Fitting a helical minibinder to the UPF0311 protein OA79_00725

The site on UPF0311 protein OA79_00725, from Oceanospirillaceae, posed a problem of mixed chemistry. Its strands and loops placed acidic side chains and lysines beside small nonpolar patches. A binder covering such a surface has to shield the greasy parts while compensating any charged group that it takes away from water.

The target sequence: MIQAPELKYFATLKVEIDAPQEVGVSIHGERRVIPITGGLVQGNGWQGKVLHGGADYQLILTPRLTHLDARYSIELENGELIYIHNKAIRVASADVTQKIKAGIAVDPELIYFRCHPVFETSSPAMQWITERVFVGTGVRRPDLVELQIFEVL

The starting binder, 69 residues in three helices: GGLSEGLYEFLKFLYREKIDYLENFDTSGDNEEAHRAYRRVRAIVIAIRRLVREHYPDRSLWADVLANN

Structure prediction before any mutation:
């Protein structure tokens, strides 16, 4: 019998964001681009900072469903880099989705958010993360997104 | 030219006060005036972070606030 995999905590990311760039309804959906401006990462026995220059490329596809596609880099304490491509979905009622878009606080229990980051790195100590599957959850804070990332064992 | 340590401490204080307002915002209501106030305070918080990032690049504002500084 195939068993459900266990999850092991990997890291917490606090990703600082700027005001959304509202592109509007396009041929792929309602496009929003959320600049990523900094932040911190804390893992077990290591830490790093989120580098400026990335963004979260969002598409609101239905009144309830948003696809998120974030790309950015982390600098470890020793200066080595990890590149992150983090795809996610966010599901909420149409009303809650509009409040989120407007930057209005909502009860996090009203939001289903799940992500699956994929990593790239040349760090010898961290190379192993390119050979594992990761999943995560997140919470919107007023000026950042907080993510908890878990390794799928 | 860098900005003073006193200005950083003031920005940190202001950030803390405004983030506390946002974190304690009552989400159960649907008051348009309250939501408009929330957005304005959020814009101030984001602007403070931009100023700190630009003028105090070796500091982490929210880490300093969250670490009880």
């Amino acid at each position: 019998m195939i068993q459900a995999p266990e999850l092991k905590y990997f890291a917490t990311l606090k990703v600082e964001i700027d005001a959304p760039q509202e592109v509007g309804v396009s041929i792929h959906g309602e496009r929003r681009v959320i600049p990523i401006t900094g932040g911190l990462v804390q893992g077990n026995g290591w830490q790093g900072k989120v580098l400026h220059g990335g963004a979260d490329y969002q598409l609101i596809l239905t009144p309830r469903l948003t696809h998120l596609d974030a790309r950015y880099s982390i600098e470890l304490e020793n200066g080595e880099l990890i590149y992150i491509h983090n795809k996610a979905i966010r599901v909420a009622s149409a009303d809650v989705t509009q409040k989120i878009k407007a930057g209005i606080a909502v009860d996090p229990e009203l939001i289903y958010f799940r992500c699956h980051p994929v990593f790239e790195t040349s760090s010898p100590a961290m190379q192993w993360i390119t050979e594992r599957v990761f999943v995560g959850t997140g919470v919107r804070r007023p000026d950042l997104v907080e993510l908890q990332i878990f390794e799928v064992l | 030219g860098g900005l003073s340590e006193g200005l950083y401490e003031f920005l940190k204080f202001l950030y803390r006060e405004k983030i506390d307002y946002l974190e304690n915002f009552d989400t159960s209501g649907d008051n348009e005036e309250a939501h408009r106030a929330y957005r304005r305070v959020r814009a101030i918080v984001i602007a403070i972070r931009r100023l700190v990032r630009e003028h105090y690049p070796d500091r982490s504002l929210w880490a300093d606030v969250l670490a009880n500084n």

All structures and outcomes here were computed, not measured, with each effect judged by comparing the scores of predicted interfaces. A script chose the edits, always in the binder, and each variant was built on and compared with the running best, initially the starting design.

1. The first variant combined glutamate in place of Asp30, histidine in place of Val45, glutamine in place of Arg53 and histidine in place of Trp62. Asp30 had formed a salt bridge with target Lys99, while Val45 and Arg53 had rested on target Asp143 and Thr37, respectively. Trp62 had covered the target's Lys14, Glu16, Gly39, Leu40 and Leu144, with a hydrogen bond to Glu16. The variant scored far below the start. The model could not place it reliably, and with several parts of the interface disturbed at once, no single edit could be blamed.

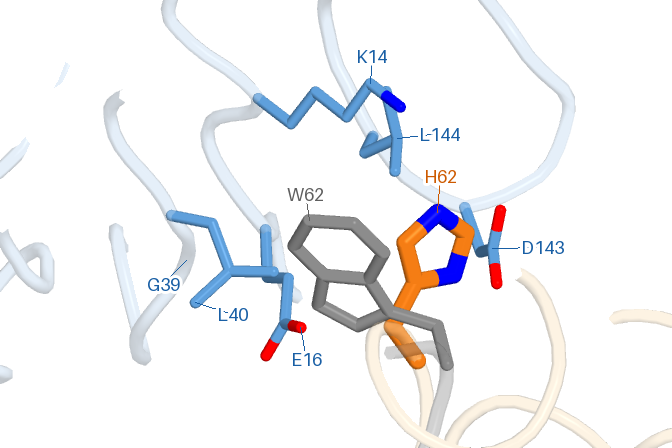
Histidine in place of Trp62 near target Lys14, Glu16, Leu40 and Leu144, with the old side chain gray, the new one orange and target residues blue. Only one of the repeated predictions is pictured each time, with dashes for its possible hydrogen bonds; the description keeps to bonds found in a majority of the models.

2. Alanine in place of Tyr38 removed a ring on the second helix that had lain against the target loop of Gly103, Ile104 and Ala105. This was a poorer predicted binder, with no dependable docked arrangement. A methyl group probably could not cover the surface that the broad, flat ring had reached.

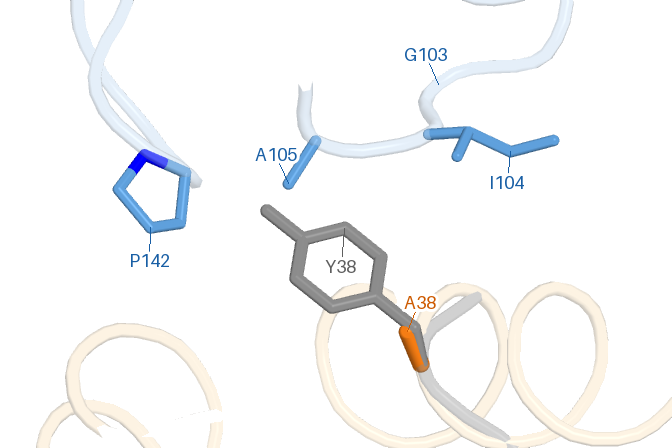
Alanine in place of Tyr38, overlaid on the earlier design's pose, by target Gly103, Ile104 and Ala105.

3. Next came alanine in place of Arg49, also on the second helix. The arginine had made salt bridges to target Glu16 and Asp143, plus hydrogen bonds to target Thr37 and the backbone of Ile17 and Asp143. By the model, the variant was less likely to bind. Its placement was uncertain, but a plausible cost was the loss of a positive charge between two carboxylates.

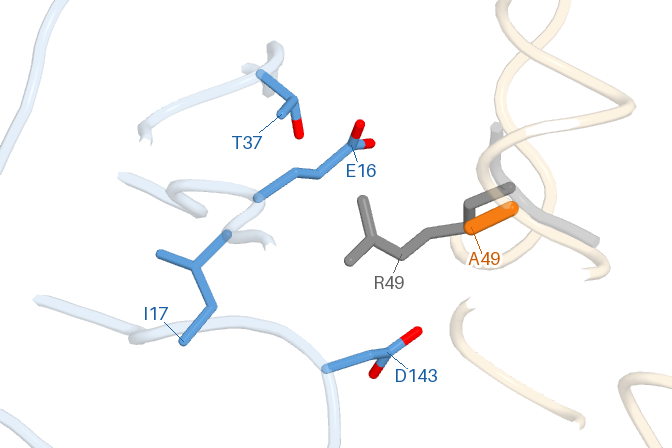
Alanine in place of Arg49, with target Glu16, Ile17, Thr37 and Asp143.

4. Tyrosine in place of Arg50 changed the neighbouring residue, which had paired with target Asp18. The result was inferior by the score, and no clear binding geometry emerged. Tyrosine can donate a hydrogen bond but is neutral, so it was presumably a poor substitute in a salt bridge.

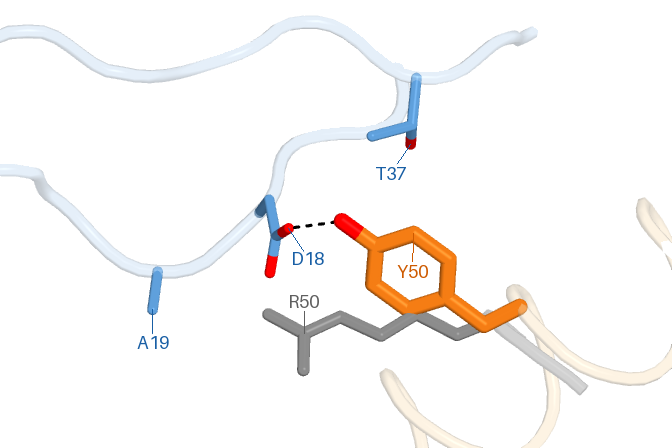
Tyrosine in place of Arg50, near target Asp18, Ala19 and Thr37.

5. Asparagine in place of Val45 put an amide where a compact nonpolar group on the second helix had touched target Asp143. The modelled interface deteriorated sharply, leaving no trustworthy contacts to inspect. Asparagine is costly to remove from water and is a weak helix former, and either property might have mattered.

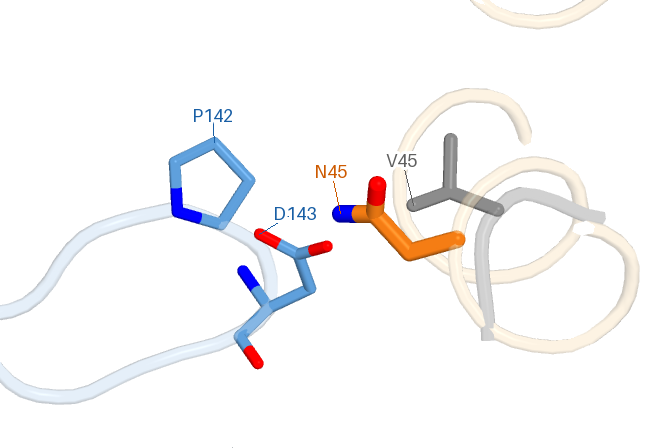
Asparagine in place of Val45, overlaid on the earlier design's pose, beside target Pro142 and Asp143.

6. Lysine in place of Arg49 offered a different cation where arginine had engaged the target's Glu16, Ile17, Thr37 and Asp143. This variant scored far above the start and became the running best. Lys49 kept both salt bridges, though not the arginine's additional hydrogen bonds in this structure. Elsewhere, binder Arg39 met target Ile104, binder Ile46 met target Ala19, and binder Arg53 paired with target Asp18. The smaller charged group may have satisfied both acids while letting the whole helix settle more favorably.

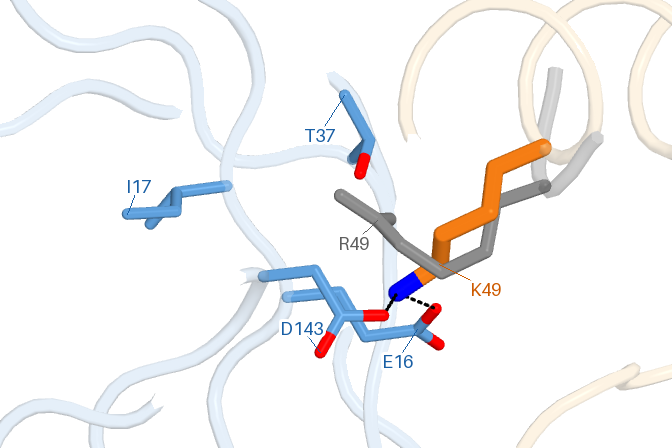
Lysine in place of Arg49, among target Glu16, Ile17, Thr37 and Asp143.

7. Serine in place of Thr27 took a methyl group from a binder loop residue that had touched target Ala105 and Val106. The variant was a poorer predicted binder than the running best. Ser27 reached only Ala105, and binder Asp30 now sat near the like charge of target Asp95. The methyl may have helped both to fill the contact and to position the loop.

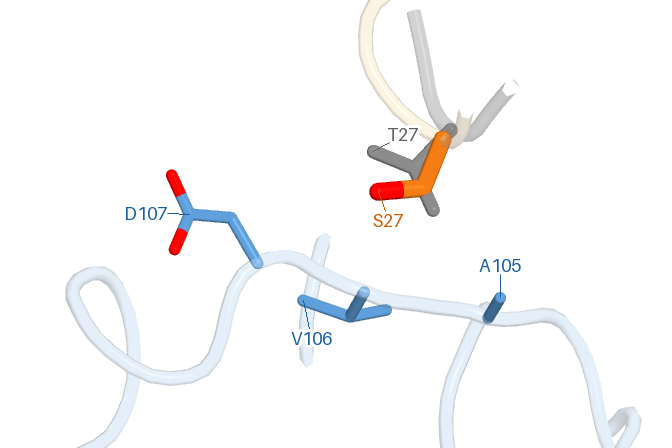
Serine in place of Thr27, beside target Ala105, Val106 and Asp107.

8. Four edits came together: isoleucine in place of Thr27, serine in place of Tyr38, tyrosine in place of Arg50 and phenylalanine in place of Ala63. Between them, Thr27 and Tyr38 had lined the target stretch from Gly103 to Val106, while Arg50 had paired with target Asp18 and Ala63 had touched target Leu40. The model rated this variant far less likely to bind and found no convincing placement. Replacing Tyr38 or Arg50 alone had already hurt, making those edits reasonable suspects, although their shares could not be separated.

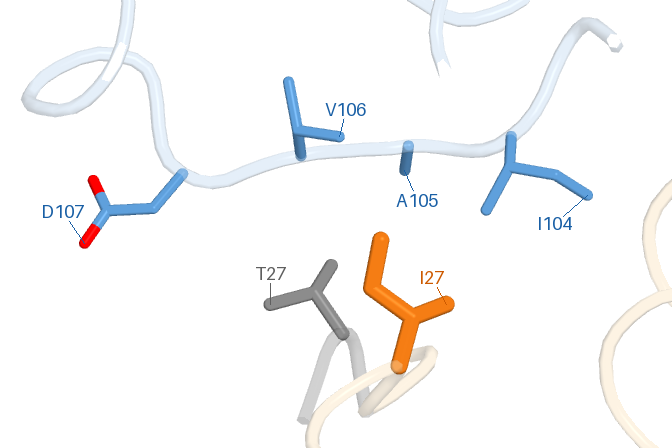
Isoleucine in place of Thr27, overlaid on the earlier design's pose, with target Ile104 through Asp107.

9. Leucine in place of Trp62 reduced a side chain on the third helix that had spanned target Lys14, Glu16, Leu40 and Leu144 and hydrogen-bonded to Glu16. The modelled interface improved greatly, and Leu62 joined Lys49 in the running best. Leucine still lay against Glu16, Leu40 and Leu144, without the hydrogen bond. A compact aliphatic group may have suited the target's two leucines better than a rigid indole, but the contacts alone did not explain so large a gain.

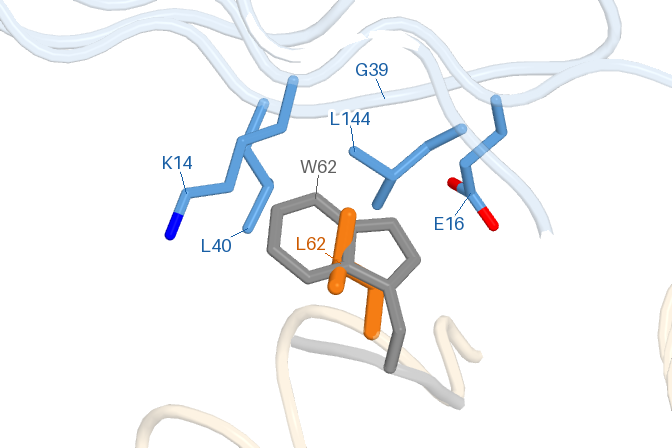
Leucine in place of Trp62, with target Lys14, Glu16, Leu40 and Leu144.

10. On the first helix, arginine went in place of Tyr15, which had leaned on target Asp143 and hydrogen-bonded to it. The variant was far inferior by the score. Arg15 did form a salt bridge with Asp143, and binder Tyr38 picked up target Gly103, but binder Asp30 drew close to target Asp95. Since Asp143 already had binder Lys49 as a partner, another cation probably did not repay the lost ring packing.

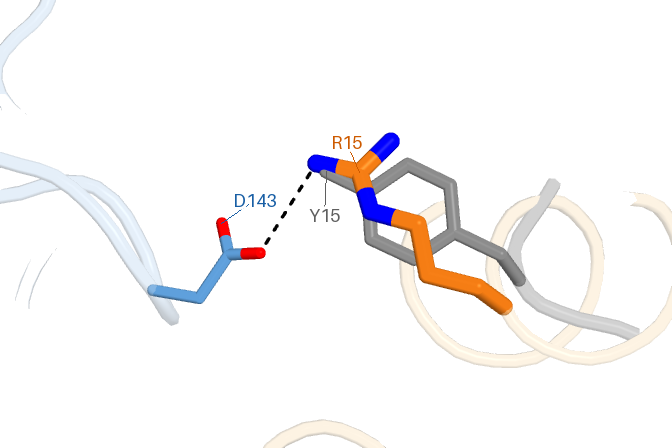
Arginine in place of Tyr15, next to target Asp143.

11. Aspartate in place of Arg40 reversed a charge on the second helix, at a position with no lasting target contact. The score was essentially unchanged, and the edit was not kept. Asp40 also stayed clear of the target, which probably explained the tolerance. Binder Lys49 lost a hydrogen bond that it made to the backbone of target Asp143 in the running best, at no evident cost.

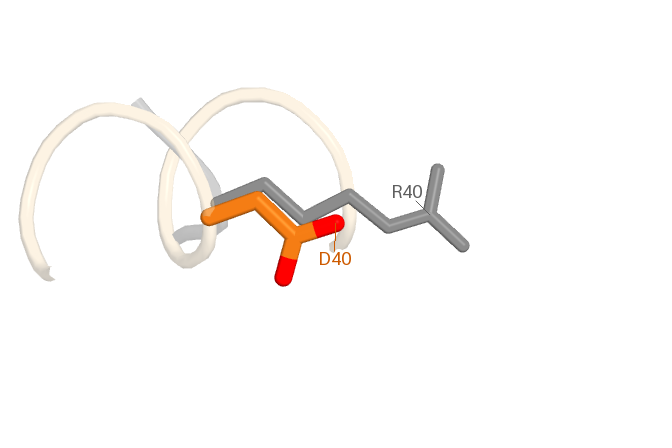
Aspartate in place of Arg40, with no target residue near enough to draw.

12. Glutamate in place of Asp58 lengthened an acidic loop residue that had made no regular contact with the target. The variant scored level with the running best, which was retained. Glu58 found no partner either, as might be expected for a small change that preserved the charge away from the interface.

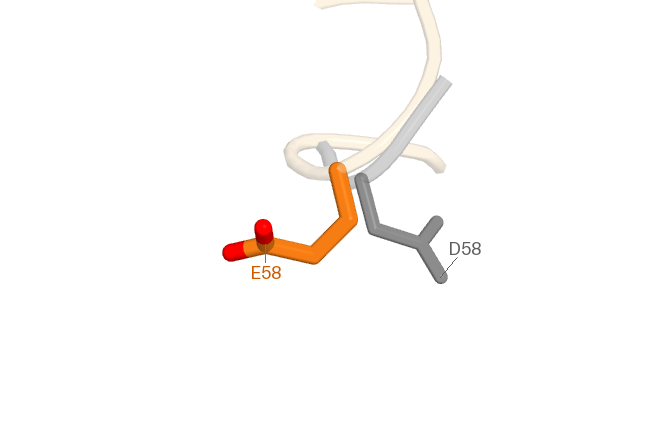
Glutamate in place of Asp58, with no target residue in drawing range.

13. Near the binder's C terminus, glutamate in place of Asn68 added a charge to another position lacking a steady target partner. This was neither a better nor a poorer predicted binder, and it was set aside. Glu68 remained unengaged, its carboxylate presumably left in water.

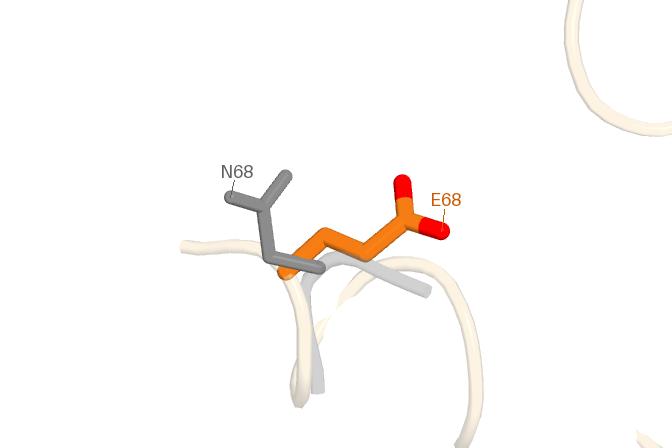
Glutamate in place of Asn68, with no target residue close enough to show.

14. Lysine in place of Arg39 altered a second-helix residue that had rested against target Ile104. The modelled interface held steady, and the running best stayed the same. Lys39 touched the same isoleucine, suggesting that the hydrocarbon stem common to both side chains was enough for this contact.

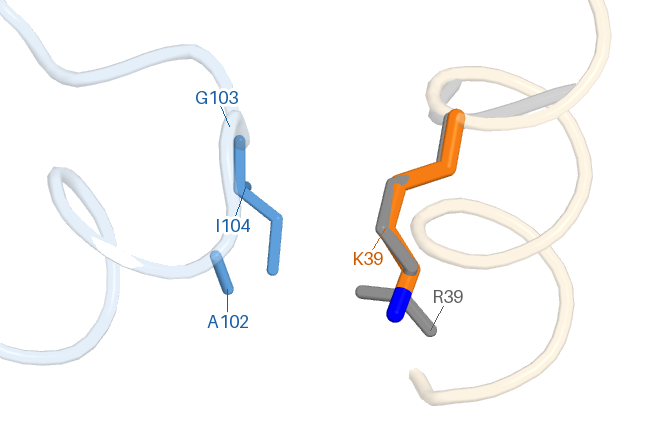
Lysine in place of Arg39, by target Ala102, Gly103 and Ile104.

15. This variant carried serine in place of Thr27, serine in place of Val45, leucine in place of Ile46 and arginine in place of Lys49. Thr27 had touched target Ala105 and Val106, Val45 had touched target Asp143, and Ile46 had only grazed target Ile17, Asp18, Ala19 and Asp143. Lys49 had bridged target Glu16 and Asp143. The combination scored far below the running best. Ser27 kept its contacts and binder Phe25 gained one with target Ala105, but Leu46 remained marginal, and neither Ser45 nor binder Tyr15 packed against Asp143. Arg49 bonded to the target backbone and paired with Asp143, yet lacked the Glu16 salt bridge. Losses around these two acids fitted the earlier results at positions 45 and 49, though no edit was isolated here.

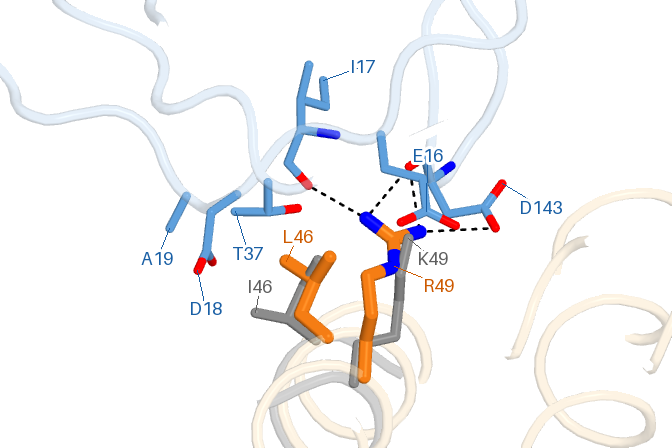
Arginine in place of Lys49 and leucine in place of Ile46, with target Glu16 through Ala19, Thr37 and Asp143.

16. Leucine in place of Lys49 put a hydrocarbon where an amine had paired with target Glu16 and Asp143 and bonded to the latter's backbone. By the model, binding became much less likely, and the binder's position could not be settled. As with alanine, the likely problem was two closely spaced acids left without a countercharge between them.

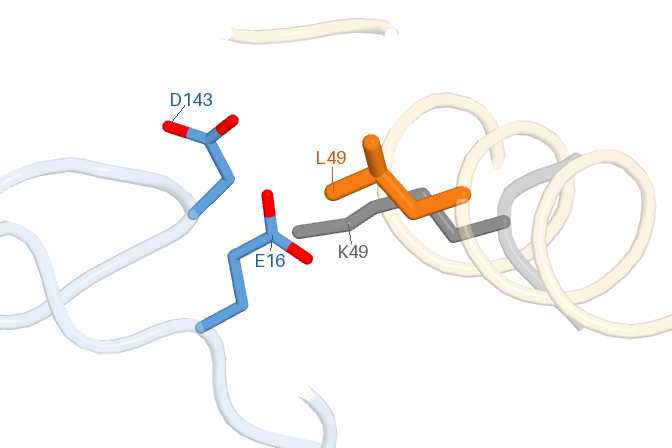
Leucine in place of Lys49, with target Glu16 and Asp143.

17. Glutamine in place of Asp30 neutralized the loop residue that had formed a salt bridge with target Lys99. The variant was comparable by the score and was not carried forward. Gln30 made no persistent contact, and binder Arg39 slipped off target Ile104. Neither interaction seemed essential, perhaps because water competes well for such surface groups.

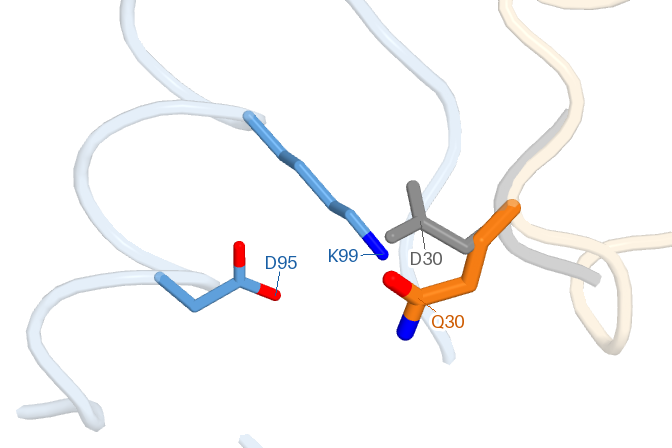
Glutamine in place of Asp30, near target Asp95 and Lys99.

18. Glycine in place of Phe25 removed a loop side chain that had merely brushed target Ala105. The modelled interface deteriorated. Gly25 had no stable contact, although binder Tyr38 gained one with target Gly103. So little direct contact was lost that the cause may have been internal, with glycine loosening the loop that carried binder Thr27.

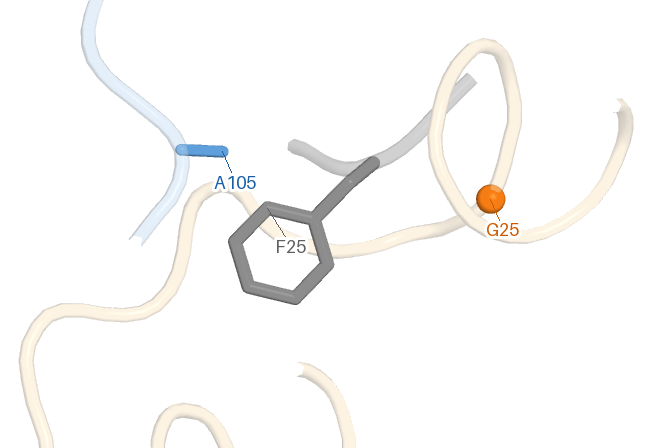
Glycine in place of Phe25, beside target Ala105.

19. Leucine in place of Phe25 came with aspartate in place of Arg40, phenylalanine in place of Ile46 and glutamate in place of Asp58. Phe25 had skimmed target Ala105, Ile46 had sat at the fringe of target Ile17, Asp18, Ala19 and Asp143, and the other two had been unengaged. This was a better predicted binder, and it became the running best. Phe46 packed against Asp18, Ala19 and Asp143, and binder Tyr38 reached target Gly103, while Leu25, Asp40 and Glu58 made no steady contact. The larger ring plausibly filled a gap, and the edits at 40 and 58 had been neutral alone, but no variant separated Phe46 from Leu25.

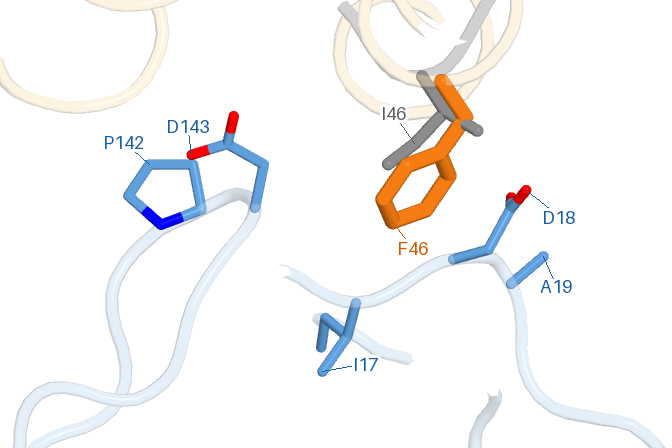
Phenylalanine in place of Ile46, among target Ile17, Asp18, Ala19, Pro142 and Asp143.

That variant was the best overall and scored far above the start, with a confidently predicted interface. It carried Lys49 and Leu62 from the single edits, together with Leu25, Asp40, Phe46 and Glu58.

Its sequence: GGLSEGLYEFLKFLYREKIDYLENLDTSGDNEEAHRAYRDVRAIVFAIKRLVREHYPERSLLADVLANN

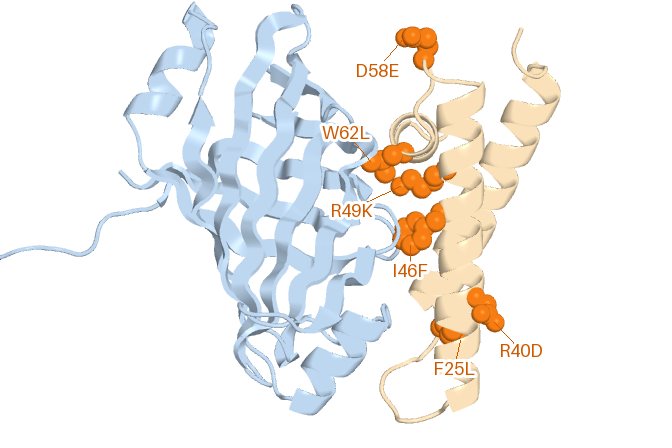
The whole final complex, with the target pale blue, the binder pale orange and the side chains that differ from the start as orange spheres.

The predictions favored a binder organized around the target's Glu16 and Asp143, with lysine at binder position 49 pairing with both. Arginine was much inferior there, and uncharged alanine and leucine each lowered the score. Around that charge, the model preferred close packing on Asp143, with tyrosine at binder position 15, valine at 45 and, less certainly, phenylalanine at 46. Arginine at 15 and polar groups at 45 were disfavored, so an acidic patch did not simply call for more charge or polarity.

Farther out, the predictions favored arginine at binder position 50 facing target Asp18, and leucine over tryptophan at 62 against target Leu40 and Leu144. Along the target loop around Ala105, they favored keeping the ring of binder Tyr38 and the branched side chain of Thr27, and avoiding glycine at 25. Binder positions 30, 39, 40, 58 and 68 tolerated the single edits tried, making them the likeliest places to adjust surface chemistry without harming the predicted interface.